# Side-chain swaps in a nanobody against a thioredoxin-like protein

The target was a thioredoxin-like fold domain-containing protein from Enterococcaceae.

Target sequence: MDISVIKPEFVNDLNGIKIGSNQAPKKIIEFMNLRCPFCKQWFEDSQELLTKAVIEGKVQRIIKLLDKDKESLQRGNIMHEYISDDSEKALQQIQQVYASQENWKELSLEQVANYAEKTLQLEQQPNQNLQQEIRNEADQANIKFVPTILVDDFIFNESVTQDELKEYLSL

Starting nanobody, numbered sequentially rather than by an antibody scheme: QVQLVESGGALVQPGGSLRLSCAASGFTSGGAELRWYRQAPGKEREWVAGMMSAIQWASYEDSVKGRFTISRDDARNTVYLQMNSLKPEDTAVYYCNVEKKTNYWGQGTQVTVSS

Predicted complex (target, then binder):
Amino acid sequence: MDISVIKPEFVNDLNGIKIGSNQAPKKIIEFMNLRCPFCKQWFEDSQELLTKAVIEGKVQRIIKLLDKDKESLQRGNIMHEYISDDSEKALQQIQQVYASQENWKELSLEQVANYAEKTLQLEQQPNQNLQQEIRNEADQANIKFVPTILVDDFIFNESVTQDELKEYLSL
Amino acid sequence: QVQLVESGGALVQPGGSLRLSCAASGFTSGGAELRWYRQAPGKEREWVAGMMSAIQWASYEDSVKGRFTISRDDARNTVYLQMNSLKPEDTAVYYCNVEKKTNYWGQGTQVTVSS
């Protein structure tokens, strides 16, 4: 990933699913798509460290579900419409969606929606304004790939090590 | 009216036990980040324990691990802190904190551990 082209001054800490205290000394901003296998890897690999840090009040997660035009990732765009605006409920739902990704990742868009509703028992809750704001934000920041994660001046992807992640978060 | 009310603080001998309660009214504390803090005289408030109830994850400050347990009773909309093997160093005002869209704090309950 070429991070030299990313413009972090256009990334805000306001839009997205916020998990943790607004007063936390560190914020981690996570641009993700629910169909992306590397986003799944990032989410699952970071869950223990980030959840502990959130509970301790040291970190706030800001998850930005990014709709993508790439055909495979459009399935993730459908799943984004089934994530609640209640942050802790949203975290559980994202975990559920990633855990089942192998079951729906190749379905048609209609079948993905049916899978979300019938198998995962999720309720469609689209937020078109937020989805568009996140897309515009990513475009202005020149964020073309998912996952893209930002902590202060550090910009990275799923390849970050646990030790590096702890260092960036001052854990 | 939205409130968090702590109770259960008392004077107790070293080695004793107490259970603190934090009752929420006007909102549900379910699906929230639940925390206990404490503040000893002349010291800054410090985090003691926390949980993310939606994923059943709990964590504790090192000095209380194995002695304190955070939990929640959905039916009573109440958060608990079970405190065992109490030490004089545990003497403090204990505060409940519930974070959802808004950050809610209780007024605190005094725990005194003294012979």

All structures and binding effects described here were predicted by computation, not measured.

## Glu33Ile

The first swap replaced Glu33 in CDR1, whose contacts were unknown because the starting nanobody could not be placed reliably on the target. The design scored far above the start and became the parent sequence. Ile33 lightly brushed target Gly20, Val54, Ile55 and Glu88. Removing a negative charge beside Glu88 and two aliphatic side chains probably mattered more than these faint contacts.

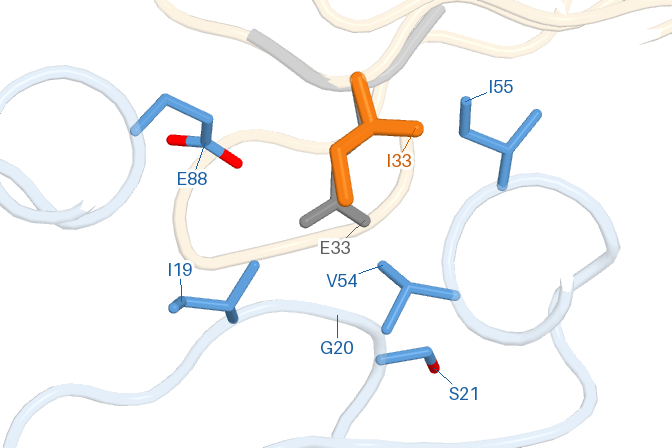
Glu33Ile near target Gly20, Val54, Ile55 and Glu88, with the old side chain gray, the new one orange and target residues blue. Here and below, any dashes link polar atoms that lie close in one sampled model; some don't hold up in repeat predictions, and the text doesn't count them.

## Asn103Glu

Asn103 in CDR3 grazed target Ser21. With glutamate there, the design scored level with the parent sequence, which was retained. Glu103 hydrogen-bonded to Ser21, but binder Arg35 and Ser59 stopped packing against target Ile55, perhaps cancelling the benefit.

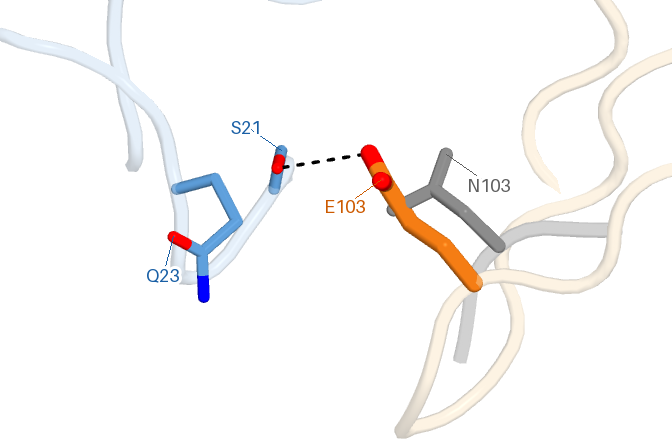
Asn103Glu beside target Ser21 and Gln23.

## Ile33Leu

Leucine replaced its isomer at binder position 33, at the edge of target Gly20, Val54, Ile55 and Glu88. This design scored below the parent sequence and was dropped. Leu33 settled against Val54 and Ile55, but binder Arg35 lost its packing with target Ile55, as did binder Glu99 with target Gly20. Moving the side chain's branch point may have disturbed its neighbours.

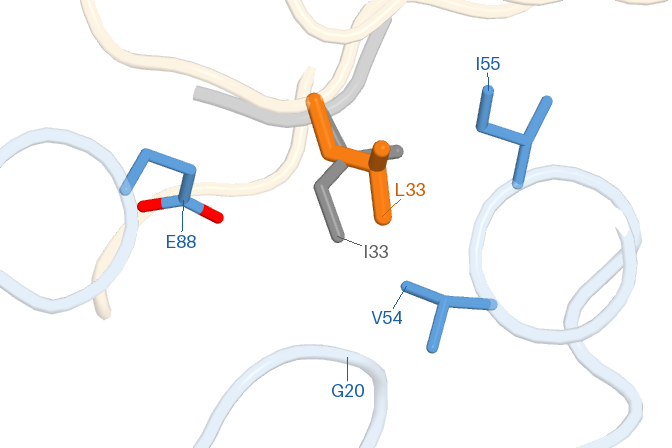
Ile33Leu among target Gly20, Val54, Ile55 and Glu88.

## Ile55Tyr

The binder's own Ile55, in CDR2, rested on target Gln92. Its tyrosine variant scored below the parent sequence, so isoleucine stayed. Tyr55 reached both Leu91 and Gln92, while target Ile55 gained binder Trp57 as a packing partner and lost Arg35. The larger ring may have shifted the interface unfavorably.

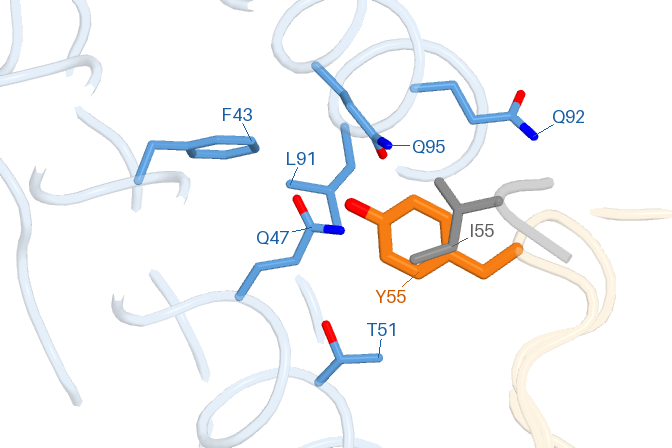
Ile55Tyr near target Thr51, Leu91, Gln92 and Gln95.

## Trp57Val

Trp57 in CDR2, which lay against target Glu48 and Thr51, was cut down to valine. The design scored above the parent sequence and replaced it. Val57 kept the Thr51 contact and gave up Glu48, suggesting that a compact aliphatic group suited this helical surface better than a broad indole.

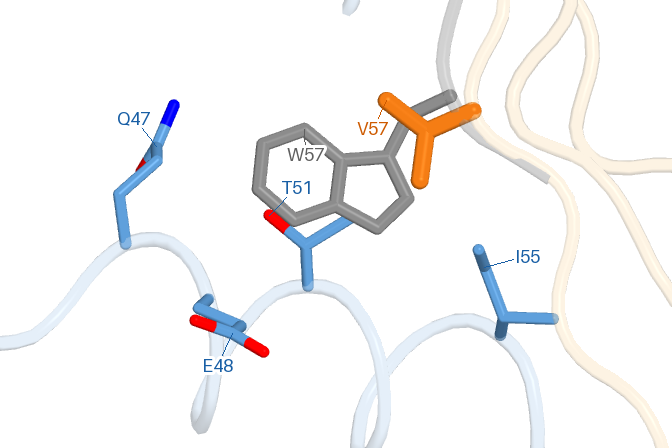
Trp57Val beside target Gln47, Glu48, Thr51 and Ile55.

## Gly31Asn and Asn103Glu

Gly31 in CDR1, which skimmed target Asp86 and Glu88, became asparagine, while Asn103Glu was tried again beside target Ser21. Together they scored above the parent sequence, and both were carried forward.

Asn31 made only glancing contact with Asp86, Glu88 and Lys89, and Glu103 again hydrogen-bonded to Ser21. The earlier neutrality of Asn103Glu suggested a role for Asn31, a polar residue facing a charged patch. However, the parent sequence had since changed, so the credit remained uncertain.

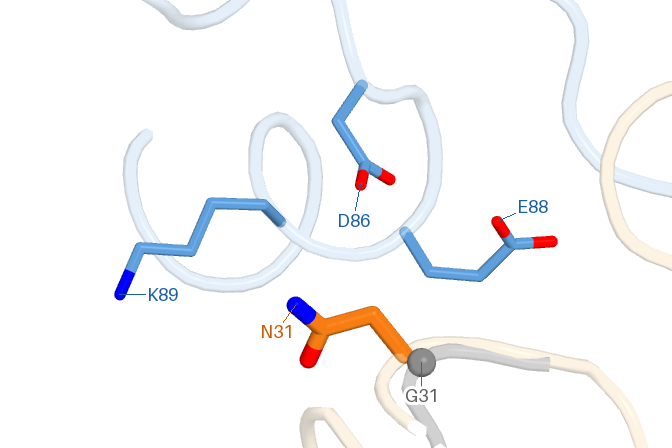
Gly31Asn facing target Asp86, Glu88 and Lys89.

## Gly50Trp and Glu99Gly

Gly50 in CDR2, just within reach of target Ile55, became tryptophan. Glycine also replaced Glu99 in CDR3, which had packed against target Gly20 and Ser21 and hydrogen-bonded to the Ser21 backbone. The pair scored far below the parent sequence and was discarded. No reliable binding arrangement emerged. Crowding at position 50, loss of the hydrogen bond, or both could have been responsible.

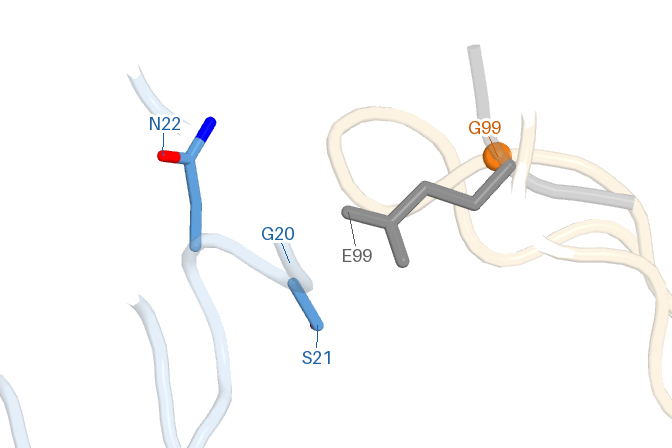
Glu99Gly laid onto the parent's pose, near target Gly20, Ser21 and Asn22.

## Ile33Leu and Gly50Glu

Binder Ile33, by now resting on target Glu88, became leucine, and binder Gly50, beside target Ile55, became glutamate. Scoring far below the parent sequence, the design was set aside. It could not be positioned with confidence. Leu33 alone had previously allowed a defined complex, so suspicion fell on the added bulk and charge at position 50.

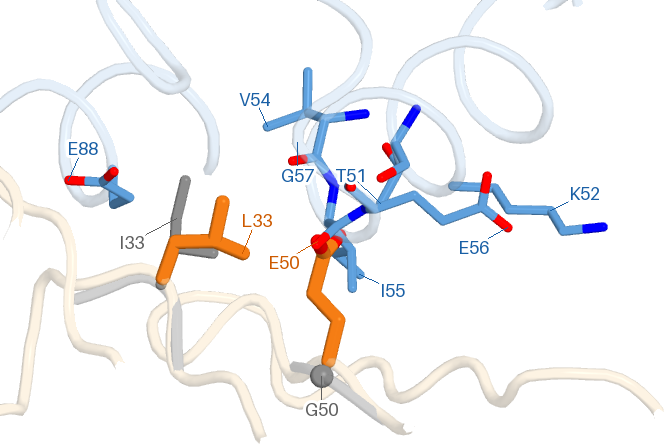
Ile33Leu and Gly50Glu laid onto the parent's pose, near target Val54, Ile55, Glu56 and Glu88.

## Ile33Leu in the updated parent sequence

The same Ile33, packed against target Glu88, was next swapped for leucine alone. The result scored below the parent sequence and was not kept. Leu33 lay against target Val54 and Ile55, and the backbones of binder residues 33, 53 and 54 hydrogen-bonded to Glu88. However, binder Glu103 lost its bond to target Ser21. In both backgrounds, leucine seemed to gain local contacts at the expense of CDR3.

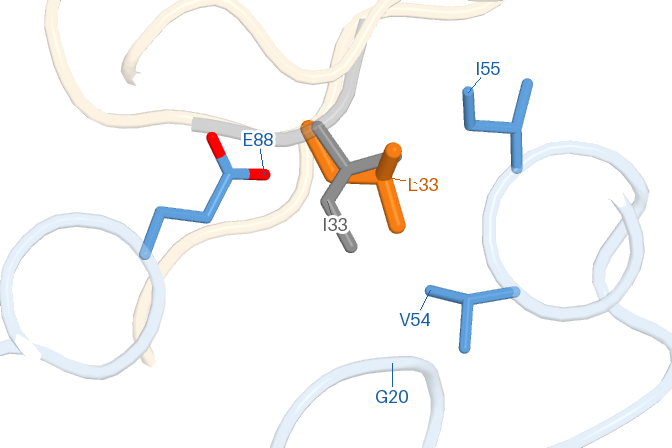
Ile33Leu beside target Gly20, Val54, Ile55 and Glu88.

## Glu99Trp

Tryptophan took the place of binder Glu99, which sat against target Gly20 and Ser21 and bonded to the latter's backbone. The design scored far below the parent sequence and was rejected.

Trp99 still packed there and hydrogen-bonded to the Gly20 backbone instead. Binder Arg35 lost its bonds to the backbone of target Val54 and Ile55, binder Glu103 lost its bond to Ser21, and binder Lys65 approached the like-charged target Lys52. Accommodating the indole probably displaced the nanobody.

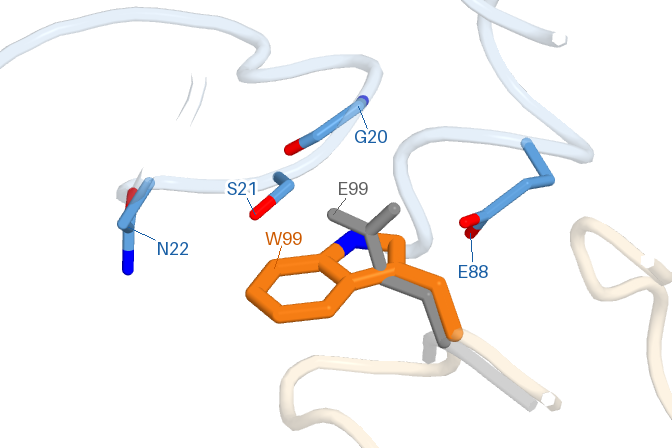
Glu99Trp near target Gly20, Ser21, Asn22 and Glu88.

## Ser29Ile and Glu99Asp

Ser29 in CDR1, which had no lasting target contact, became isoleucine, and binder Glu99, on the target's Gly20–Ser21 loop, was shortened to aspartate. This combination scored above the parent sequence and succeeded it.

Ile29 likewise found no steady partner. Asp99 kept the bond to the Ser21 backbone without glutamate's packing. Binder Ile55 gained contacts with target Thr51 and Leu91, while binder Met52 left Thr51. The shorter acid may have let CDR2 seat better, though neither swap was tested alone.

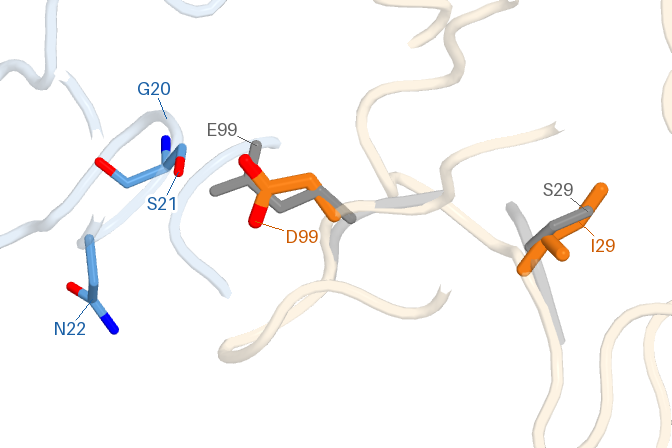
Glu99Asp and Ser29Ile, shown with target Gly20, Ser21 and Asn22.

## Ile55Leu

Binder Ile55 now touched target Thr51, Leu91 and Gln92. A leucine there scored about even with the parent sequence and was not adopted. Leu55 kept Leu91 and Gln92, binder Met52 picked up Thr51 and Leu91, and binder Ser59 lost target Ile55. The packing appeared to be redistributed with little net effect.

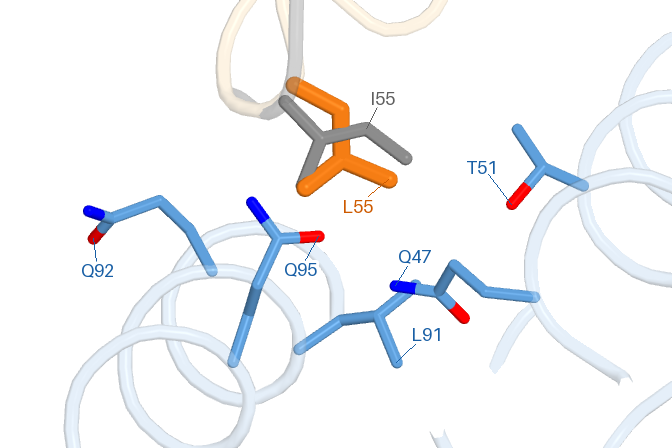
Ile55Leu among target Thr51, Leu91, Gln92 and Gln95.

## Gly50Leu

Leucine was introduced at binder Gly50, which only grazed target Ile55. The design scored far below the parent sequence, and glycine stayed. No dependable complex was predicted. Since even a lone hydrophobic swap beside a hydrophobic residue had this effect, lack of room was the likeliest explanation, although the nanobody's own conformation might also have required glycine.

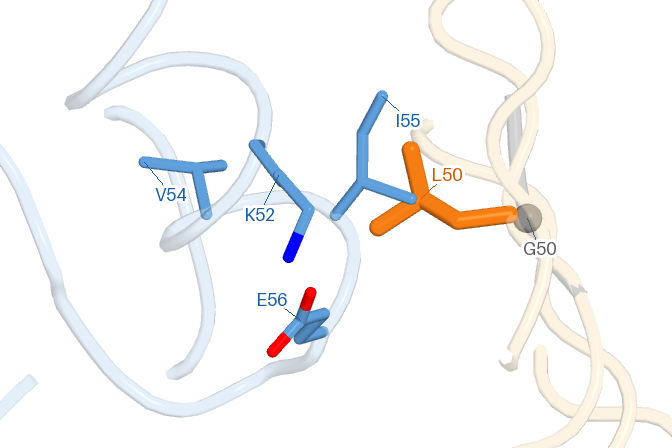
Gly50Leu laid onto the parent's pose, near target Lys52, Val54, Ile55 and Glu56.

## Leu34Pro and Ile55Leu

Proline replaced Leu34 in CDR1, which made no persistent target contact, and leucine again replaced binder Ile55 on target Thr51, Leu91 and Gln92. The pair scored below the parent sequence and was dropped. Leu55 retained only Leu91, Pro34 stayed off the target, and binder Arg35 gained packing with target Ile55. Because Ile55Leu alone had been neutral, proline was the probable cause, perhaps by distorting the backbone between Ile33 and Arg35.

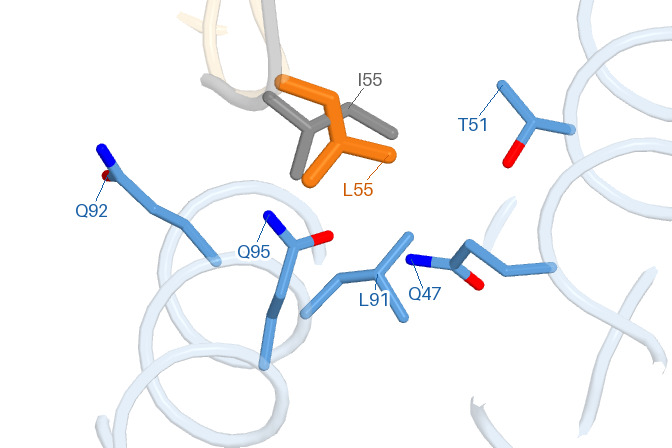
Ile55Leu beside target Gln47, Thr51, Leu91 and Gln92.

## Asn31Leu and Ala54Pro

Asn31 in CDR1, lying against target Asp86, became leucine, and Ala54 in CDR2, against target Glu88, became proline. This design scored below the parent sequence, and neither swap was kept. Leu31 moved to target Lys89, and Pro54 touched Glu88 and Gln92. Binder Met52 regained target Thr51, while binder Ser59 lost target Ile55. Either a nonpolar group among charges or a constrained CDR2 backbone could have explained the decline.

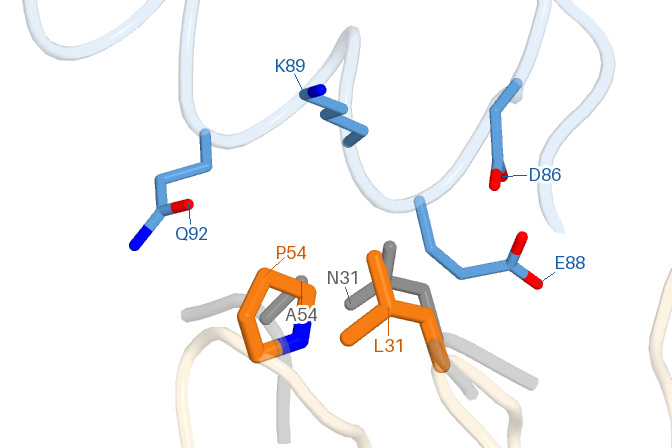
Asn31Leu and Ala54Pro near target Asp86, Glu88, Lys89 and Gln92.

## What the predictions favored

The best design combined Ser29Ile, Gly31Asn, Glu33Ile, Trp57Val, Glu99Asp and Asn103Glu. It scored far above the start and had a confidently predicted interface.

Final sequence: QVQLVESGGALVQPGGSLRLSCAASGFTIGNAILRWYRQAPGKEREWVAGMMSAIQVASYEDSVKGRFTISRDDARNTVYLQMNSLKPEDTAVYYCNVDKKTEYWGQGTQVTVSS

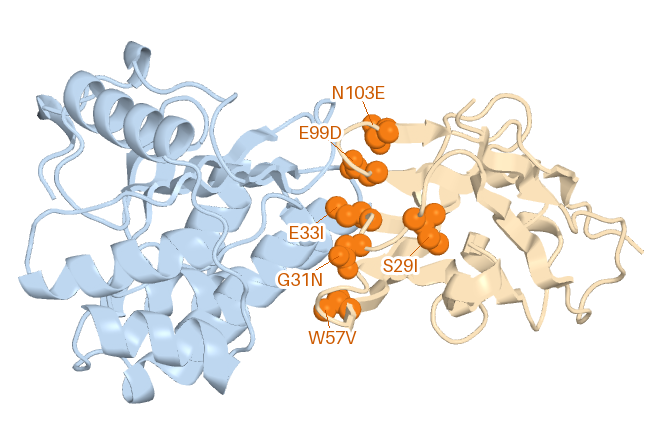
The whole final complex, with the target pale blue, the binder pale orange and side chains that differ from the start as orange spheres.

Against the target's helices, the predictions favored compact aliphatic side chains: isoleucine at binder position 33, isoleucine or leucine at 55, and valine at 57. Target Ile55 was the hub. Binder Trp47, Met52, Val57 and Ser59 packed around it, and Arg35 and Trp47 hydrogen-bonded to its backbone.

Against the target's loops, the preferred residues were polar: binder Asp99 and Glu103 bonding to Ser21, and Asn31 resting on Asp86, although each was adopted as part of a pair.

The predictions argued for keeping binder Gly50 and avoiding glutamate or leucine at 33, large aromatic rings at 55, 57 and 99, and probably proline at 34. Extra local contacts were a poor guide to predicted binding when they came at the cost of interactions elsewhere.